Client: A tryptophan sits among charged and nonpolar side chains at this site on the DNA binding domain-containing protein of the methylated-DNA-[protein]-cysteine S-methyltransferase family, from Actinomycetota.

The target is: MKRAPTSSVGLAVRAGRRTGPTPYARAVLDVVDRIPPGRVLTYGDVAELMGRGSPRTVGAVLSEHGREVPWQRVVQASGRPAEPYLREALVLLVEEGCPVQGERVDLAAARWDGQDSTGGR

The starting nanobody is: QVQLQESGGGLVQAGGSLRLSCAASGNSIRRYILGWYRQAPGKERELVASISIDRSTDYADSVKGRFTISRDNAKNTVYLQMNSLKPEDTAVYYCAAGSPPRSPGGKYGPDDYDYWGQGTQVTVSS

Computed backbone of the complex, before any changes:
Amino acid sequence: MKRAPTSSVGLAVRAGRRTGPTPYARAVLDVVDRIPPGRVLTYGDVAELMGRGSPRTVGAVLSEHGREVPWQRVVQASGRPAEPYLREALVLLVEEGCPVQGERVDLAAARWDGQDSTGGR
Amino acid sequence: QVQLQESGGGLVQAGGSLRLSCAASGNSIRRYILGWYRQAPGKERELVASISIDRSTDYADSVKGRFTISRDNAKNTVYLQMNSLKPEDTAVYYCAAGSPPRSPGGKYGPDDYDYWGQGTQVTVSS
């Protein structure tokens, strides 16, 4: 059971902020959260859109922090979702209308261009 | 963040049936594993049933063939159909939701669920 921040160890009140994602990790999660349903990026695409990082570091962020973002929309360069959640990702992607053939997304049809919709702000 | 609310509990005679519902709000359940747990007085909370994103299911041996877990992602609801109820099924039943574990096909334990409902009482009379 968690105590209130004003308990006997005052400075512990910021533990939640200290355990949150790094600025890099937050940037990765923000990009992934923007991917529309039915569209995907590769891990390299995410890094390229951010202008920094690598497929490996993007993957590490999603493994550690990706539980609340549409992690299924980030795939390998081949279009294949990464293990260990290949089956789960394919189910979600098909439900979203993403063009899937076998175990791979059809990247030519599904790759997101990185542009947000022009809907209201 | 998802909030879970169970319903459908109550008093039922042995051999009867109940259907529990768990309505989720605050977020879609599509990316969550979902489970039903139960706790009888003086006993530890135990898994009853779980259902993954790909709809694969797992059941406690004591309920196999009698209980069925299902999910309706469009209604943001998970269900537990309980048939052939026995007095030993008497417990508070809890709905739970969490992200999938890192290992594919692994069994889910209580630590894999981040969100829990308040529980609904099921009482089965002889």
């Amino acid at each position: 059971m968690k105590r209130a921040p004003t308990s006997s160890v005052g400075l512990a009140v910021r533990a939640g902020r200290r355990t949150g994602p790094t600025p890099y990790a937050r940037a990765v999660l923000d990009v992934v959260d923007r991917i529309p349903p039915g569209r995907v990026l590769t891990y390299g695409d995410v890094a390229e859109l951010m202008g920094r990082g690598s497929p490996r570091t993007v993957g590490a962020v999603l493994s550690e922090h990706g539980r609340e973002v549409p992690w299924q929309r980030v795939v390998q360069a081949s279009g294949r979702p990464a293990e260990p959640y290949l089956r789960e990702a394919l189910v979600l992607l098909v439900e979203e209308g993403c063009p899937v053939q076998g175990e791979r997304v059809d990247l030519a049809a599904a790759r997101w261009d990185g542009q947000d919709s022009t809907g209201g702000r | 963040q998802v909030q879970l609310q169970e319903s459908g509990g109550g008093l039922v005679q042995a051999g009867g049936s109940l259907r529990l519902s768990c309505a989720a709000s605050g977020n879609s359940i599509r990316r969550y594993i979902l489970g039903w747990y139960r706790q009888a007085p003086g006993k530890e909370r135990e898994l009853v049933a779980s259902i993954s994103i790909d709809r694969s299911t797992d059941y406690a041996d004591s309920v196999k063939g009698r209980f069925t877990i299902s999910r309706d992602n469009a209604k943001n609801t998970v269900y537990l159909q309980m048939n052939s109820l026995k007095p030993e099924d008497t417990a508070v039943y809890y709905c739970a939701a969490g992200s999938p574990p890192r290992s594919p096909g692994g069994k889910y334990g209580p630590d894999d669920y981040d969100y829990w409902g308040q529980g609904t009482q099921v009482t089965v009379s002889s």

Consultant: All structures and binding effects here come from computation, not laboratory measurement.

Client: Which direction does binding move with the nanobody mutation R31Y?

Consultant: Downward, by prediction. R31 in CDR1 hydrogen-bonds to the target's V69 backbone and lies against V69, P70, W71 and L92. Tyrosine gives no reliable pose, perhaps because a rigid ring cannot follow arginine's path.

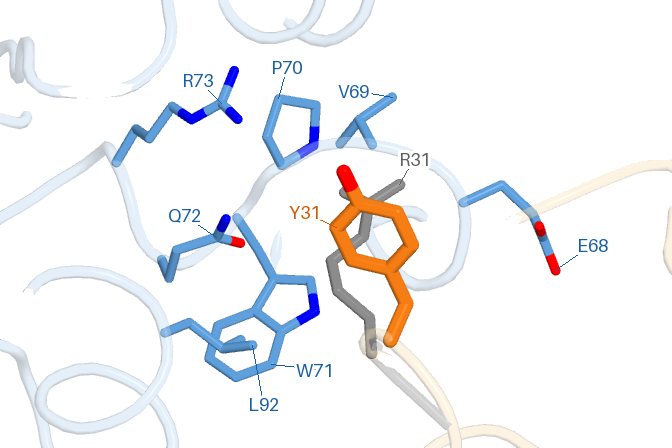
R31Y is overlaid on the starting pose near target V69, W71 and L92, with the old side chain gray, the new orange and the target blue. Throughout, dashed lines are the polar contacts of just the one model drawn; the text follows the consensus of the predictions, so the two can differ.

Client: Can Y32A+P100I out-bind the working design?

Consultant: No, it is predicted to fall short. Y32 hydrogen-bonds to target E68, while P100 in CDR3 meets target Y85 through packing and a backbone hydrogen bond. The variant's placement is uncertain, and this round cannot separate the mutations.

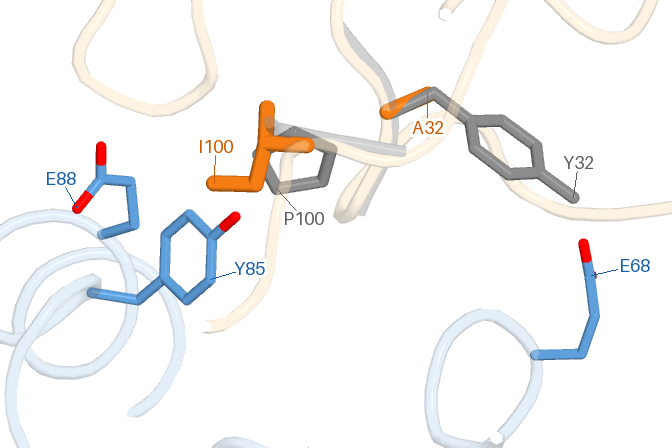
Y32A+P100I is overlaid near target E68, Y85 and E88.

Client: Does R31L cost us anything in binding?

Consultant: Yes, a great deal of predicted binding. Leucine could suit the nonpolar neighbors, but its side chain cannot donate arginine's hydrogen bond, and no dependable pose emerges.

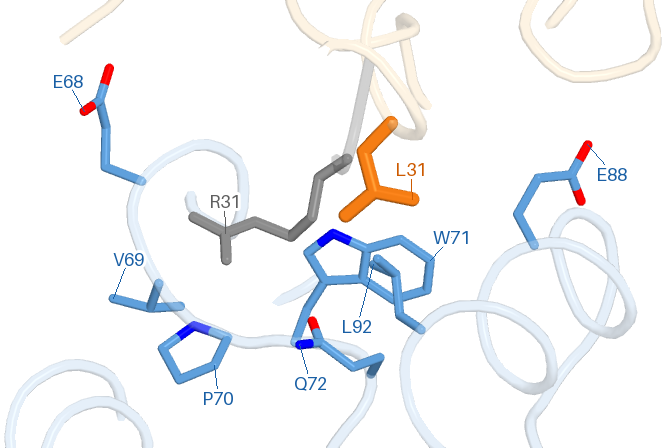
R31L appears beside target V69, W71 and L92.

Client: Is Y32G expected to keep, gain or lose binding?

Consultant: Likely to lose it, heavily. Glycine removes the ring and its bond to target E68, and may also loosen CDR1. Its own contacts are unresolved.

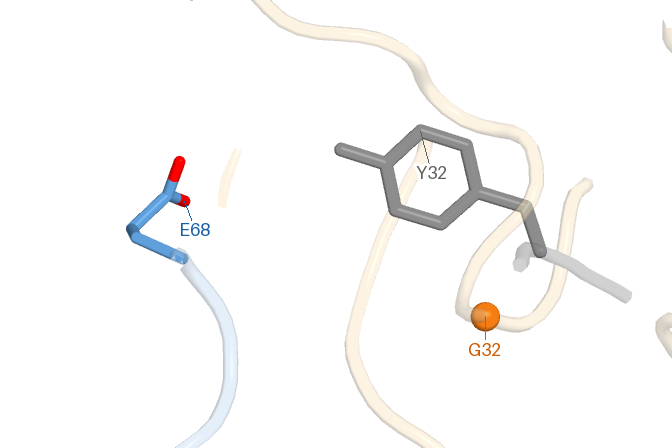
Y32G is shown with target E68.

Client: Which way does binding move with R31S?

Consultant: Downward in the model, without a settled pose. Serine can hydrogen-bond, but is probably too short to reach the target's V69 backbone or cover W71.

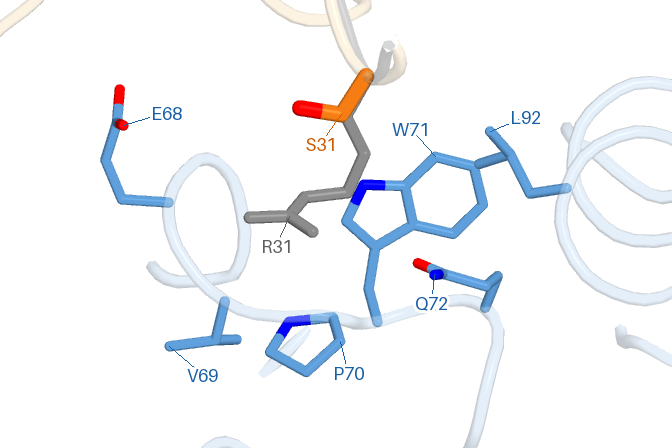
R31S is overlaid near target V69, P70 and W71.

Client: Can R102D+P104F beat the working design?

Consultant: No, its computed binding is weaker. R102 hydrogen-bonds to target S63 and forms a salt bridge with target E64, while P104 rests on target P84. Charge repulsion or added bulk could be responsible, but the variant cannot be placed reliably.

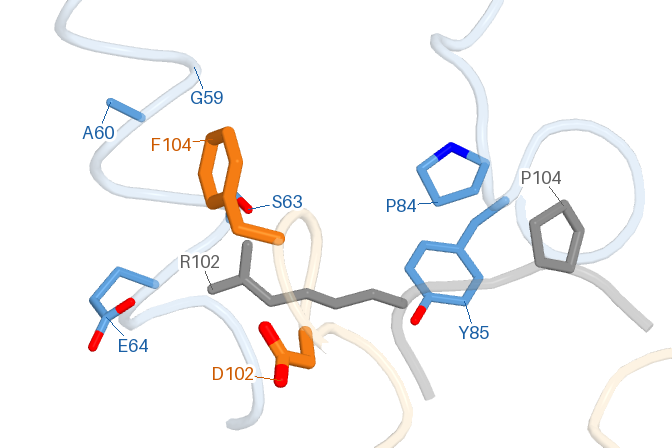
R102D+P104F is overlaid near target S63, E64 and P84.

Client: Does I53V cost us anything?

Consultant: Yes, predicted binding drops. I53 in CDR2 nestles against target W71, E88 and L92. Valine is one carbon smaller and may underfill that space, though its pose is uncertain.

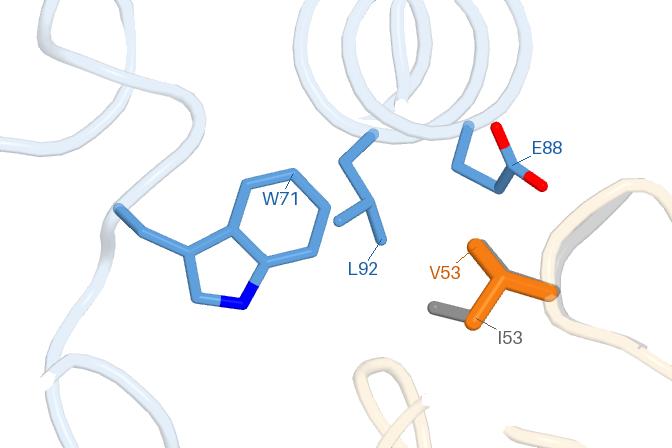
I53V is overlaid near target W71, E88 and L92.

Client: Should I expect I53N to keep, gain or lose binding?

Consultant: Expect a large loss, with no clear pose. A polar amide presumably makes a poor partner for the target's W71 ring and L92.

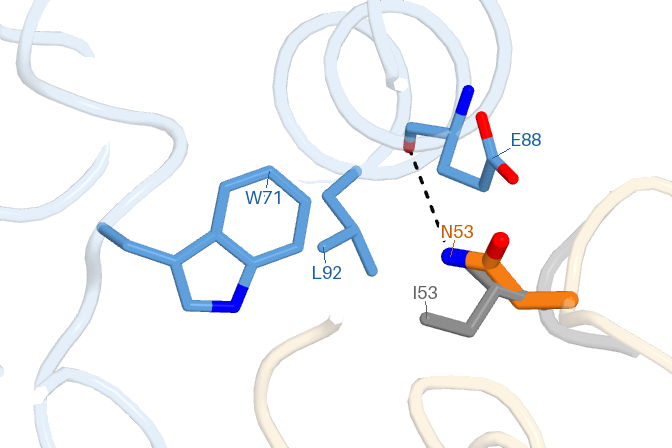
I53N appears with target W71, E88 and L92.

Client: Where does I53F take binding?

Consultant: Sharply downward in the prediction, again without a trustworthy pose. Phenylalanine is nonpolar but bulky, so the three substitutions together suggest that isoleucine's shape matters alongside its hydrophobicity.

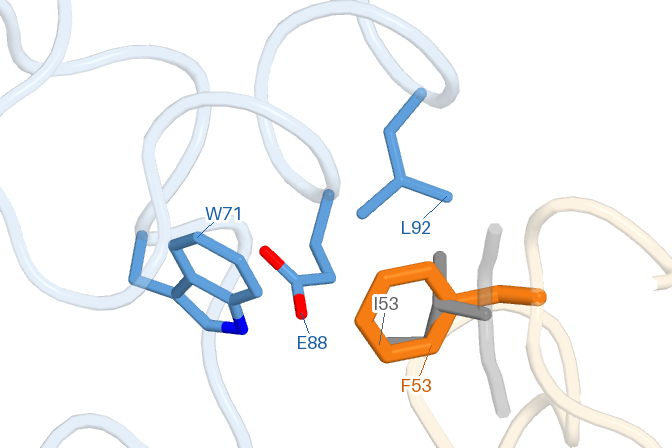
I53F is drawn beside target W71, E88 and L92.

Client: Can D54N out-bind the working design?

Consultant: No, it is predicted to fall far short. D54 sits near the similarly negative target E88, so neutralizing it looks helpful. Yet the variant has no convincing placement, and the contacts do not explain the loss.

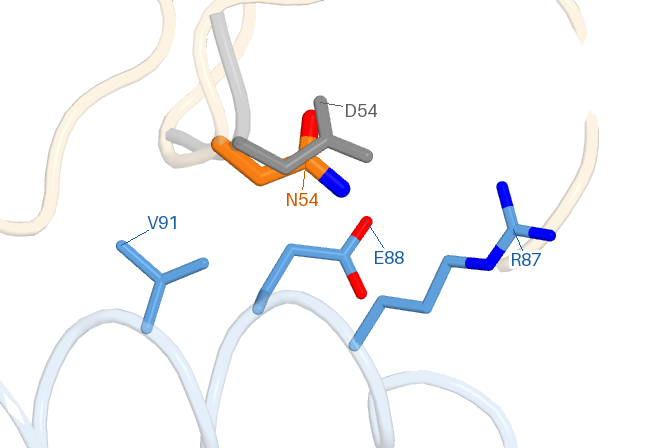
D54N is overlaid near target R87, E88 and V91.

Client: Is there a binding cost to R31I?

Consultant: Yes, modelled binding weakens and the pose is unresolved. Like the other replacements, isoleucine lacks arginine's long, positively charged side chain, which seems suited to reaching the target's V69 backbone.

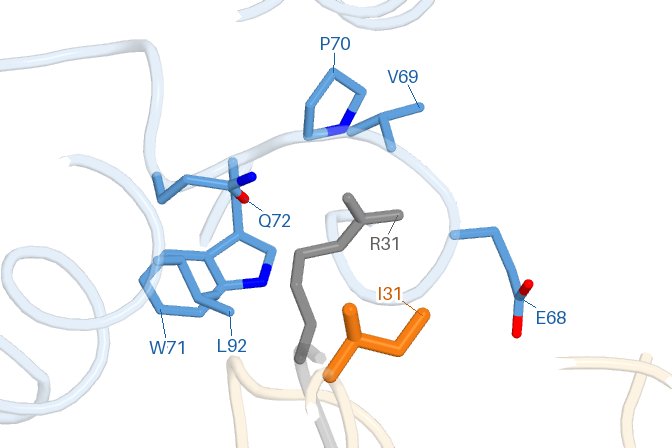
R31I appears beside target V69, W71 and L92.

Client: Is R30D likely to keep, gain or lose binding?

Consultant: Likely to lose it. R30 forms salt bridges with target E95 and E96 and hydrogen-bonds to the target's L92 backbone. Aspartate would probably repel those glutamates, though its position is uncertain. The working design remains the starting nanobody.

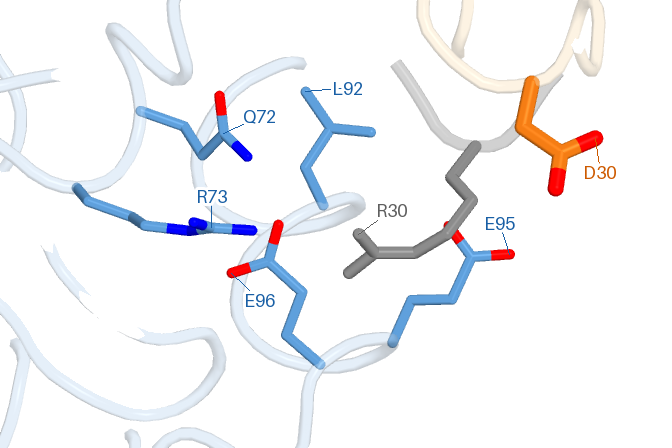
R30D is shown with target L92, E95 and E96.

Client: Which direction does binding move with S52N+S103D?

Consultant: Strongly upward, by prediction, and both mutations enter the working design. S52 in CDR2 only grazes target E88, whereas N52 lies against it and hydrogen-bonds to it, plausibly because the amide reaches farther. Binder position 103 has no stable target contact before or after. The visible gain is at N52, but neither mutation is tried alone.

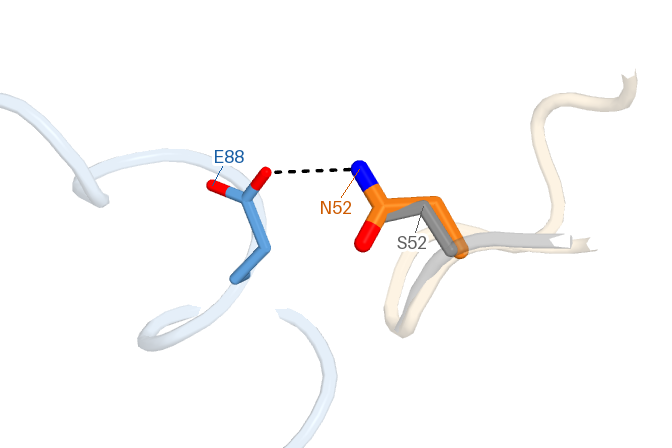
S52N is shown with target E88.

Client: Can R31Y out-bind this new working design?

Consultant: No, it again falls short in the model. Arginine's bond to the target's V69 backbone and its packing against P70, W71 and L92 give way to glancing contacts with target Q72 and L92. That supports the idea that tyrosine fits poorly here, and R31 stays.

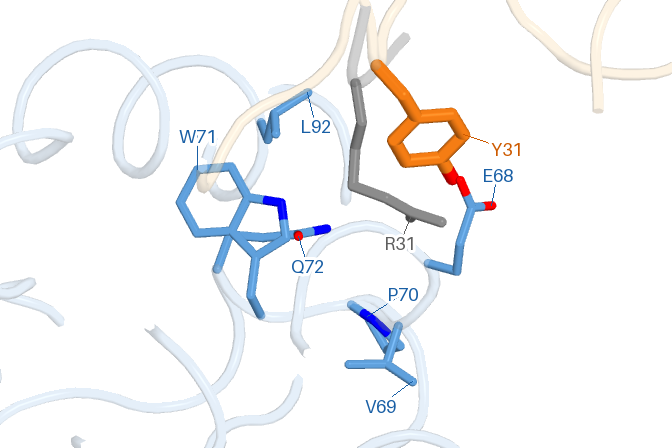
R31Y appears with target V69, Q72 and L92.

Client: Does D112W cost us anything?

Consultant: No, it gains predicted binding and is carried forward. D112 in CDR3 brushes target R67, and W112 merely brushes target Y85, but the pose shifts. Binder I53 now reaches target V91, and the backbones of binder Q1 and P100 hydrogen-bond to target E68 and W71, respectively. Binder D54 also moves away from target E88.

In exchange, binder R30 loses its packing against target L92, and binder P101 its bond to target Y85. The benefit may therefore be indirect.

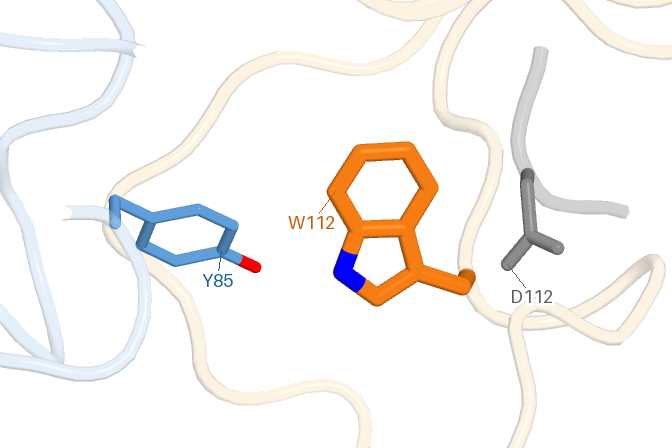
D112W is drawn with target Y85.

Client: Would you expect S99E to keep, gain or lose binding?

Consultant: I expect a large loss, so serine stays. S99 in CDR3 lies against target R67 and hydrogen-bonds to its backbone. Glutamate might seem a natural partner for arginine, but it cannot donate that bond and may be too large. No reliable pose emerges.

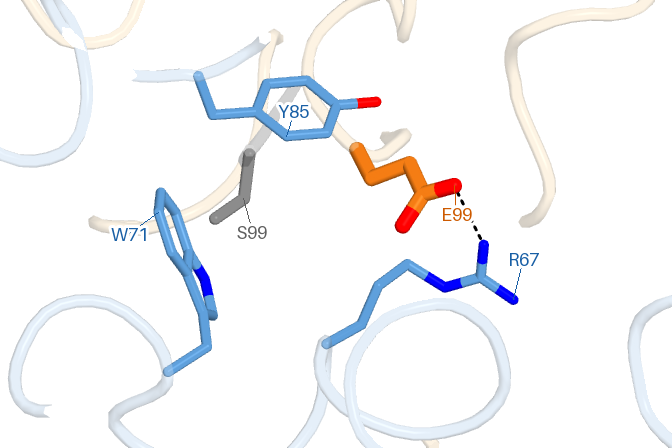
S99E appears near target R67, W71 and Y85.

Client: Which way does binding go with R102D alone?

Consultant: Downward, as computed, so R102 stays. The pose shifts, and aspartate replaces a like-charge encounter with target R67 with salt bridges to target R17 and R67, keeping the backbone bond to target Y85. These contacts look favorable and leave the loss unexplained.

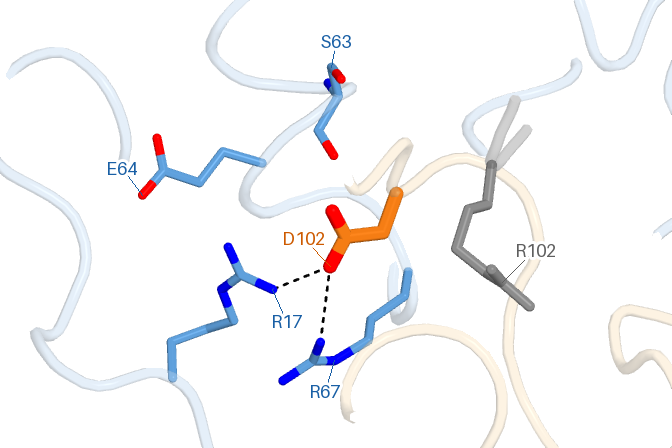
R102D is shown with target R17, E64 and R67.

Client: Can P100I alone out-bind the working design?

Consultant: Yes, it is predicted to, and it is kept. Isoleucine preserves the backbone bond to target W71 and the packing against target W71 and Y85, and extends to target E88. Its branched side chain may cover this aromatic patch more fully.

Binder R31 regains its bond to target V69, and binder P101 settles against target Y85, although binder Q1, Y32 and S99 lose hydrogen bonds. This points toward Y32A as the trouble in the earlier pair, but the background differs too.

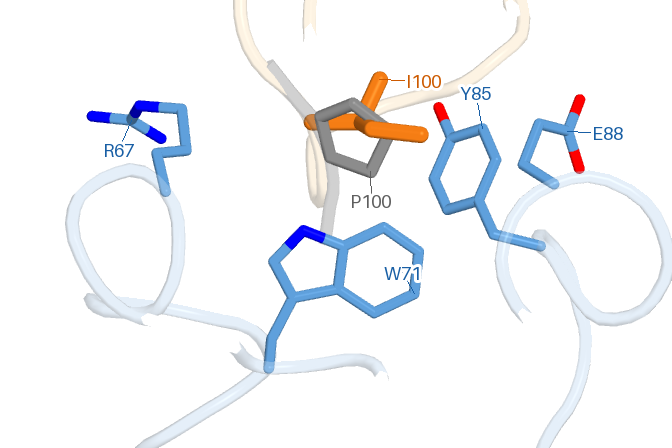
P100I appears among target R67, W71, Y85 and E88.

Client: Which design comes out best overall?

Consultant: S52N+P100I+S103D+D112W, with a confidently modelled interface and far better predicted binding than the start.

Its sequence is: QVQLQESGGGLVQAGGSLRLSCAASGNSIRRYILGWYRQAPGKERELVASINIDRSTDYADSVKGRFTISRDNAKNTVYLQMNSLKPEDTAVYYCAAGSIPRDPGGKYGPDWYDYWGQGTQVTVSS

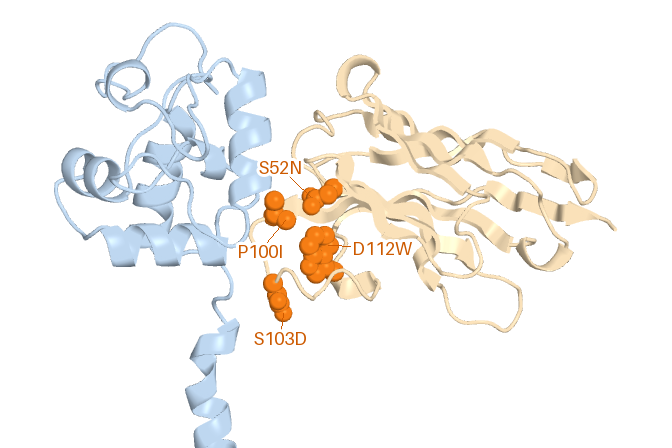
The whole complex shows the target in pale blue and the binder in pale orange, with the S52N+P100I+S103D+D112W side chains as orange spheres.

Client: What does this target want from a binder?

Consultant: The predictions favor two CDR1 arginines, R30 for target E95 and E96, and R31 for the target's V69 backbone. In CDR2, they favor a hydrogen-bonding amide at 52 facing target E88, seen only together with D103, and isoleucine at 53 against target V91 and L92. In CDR3, they favor a small serine at 99 beside target R67, and nonpolar I100 and P101 over target W71 and Y85. Binder W112 seems to help indirectly.

They disfavor replacing binder R31, stripping the ring from Y32, changing I53's size or polarity, neutralizing D54, or putting acids at binder positions 30, 99 or 102. Charge matching alone is a poor guide here, since shape and backbone hydrogen bonds appear to matter as well.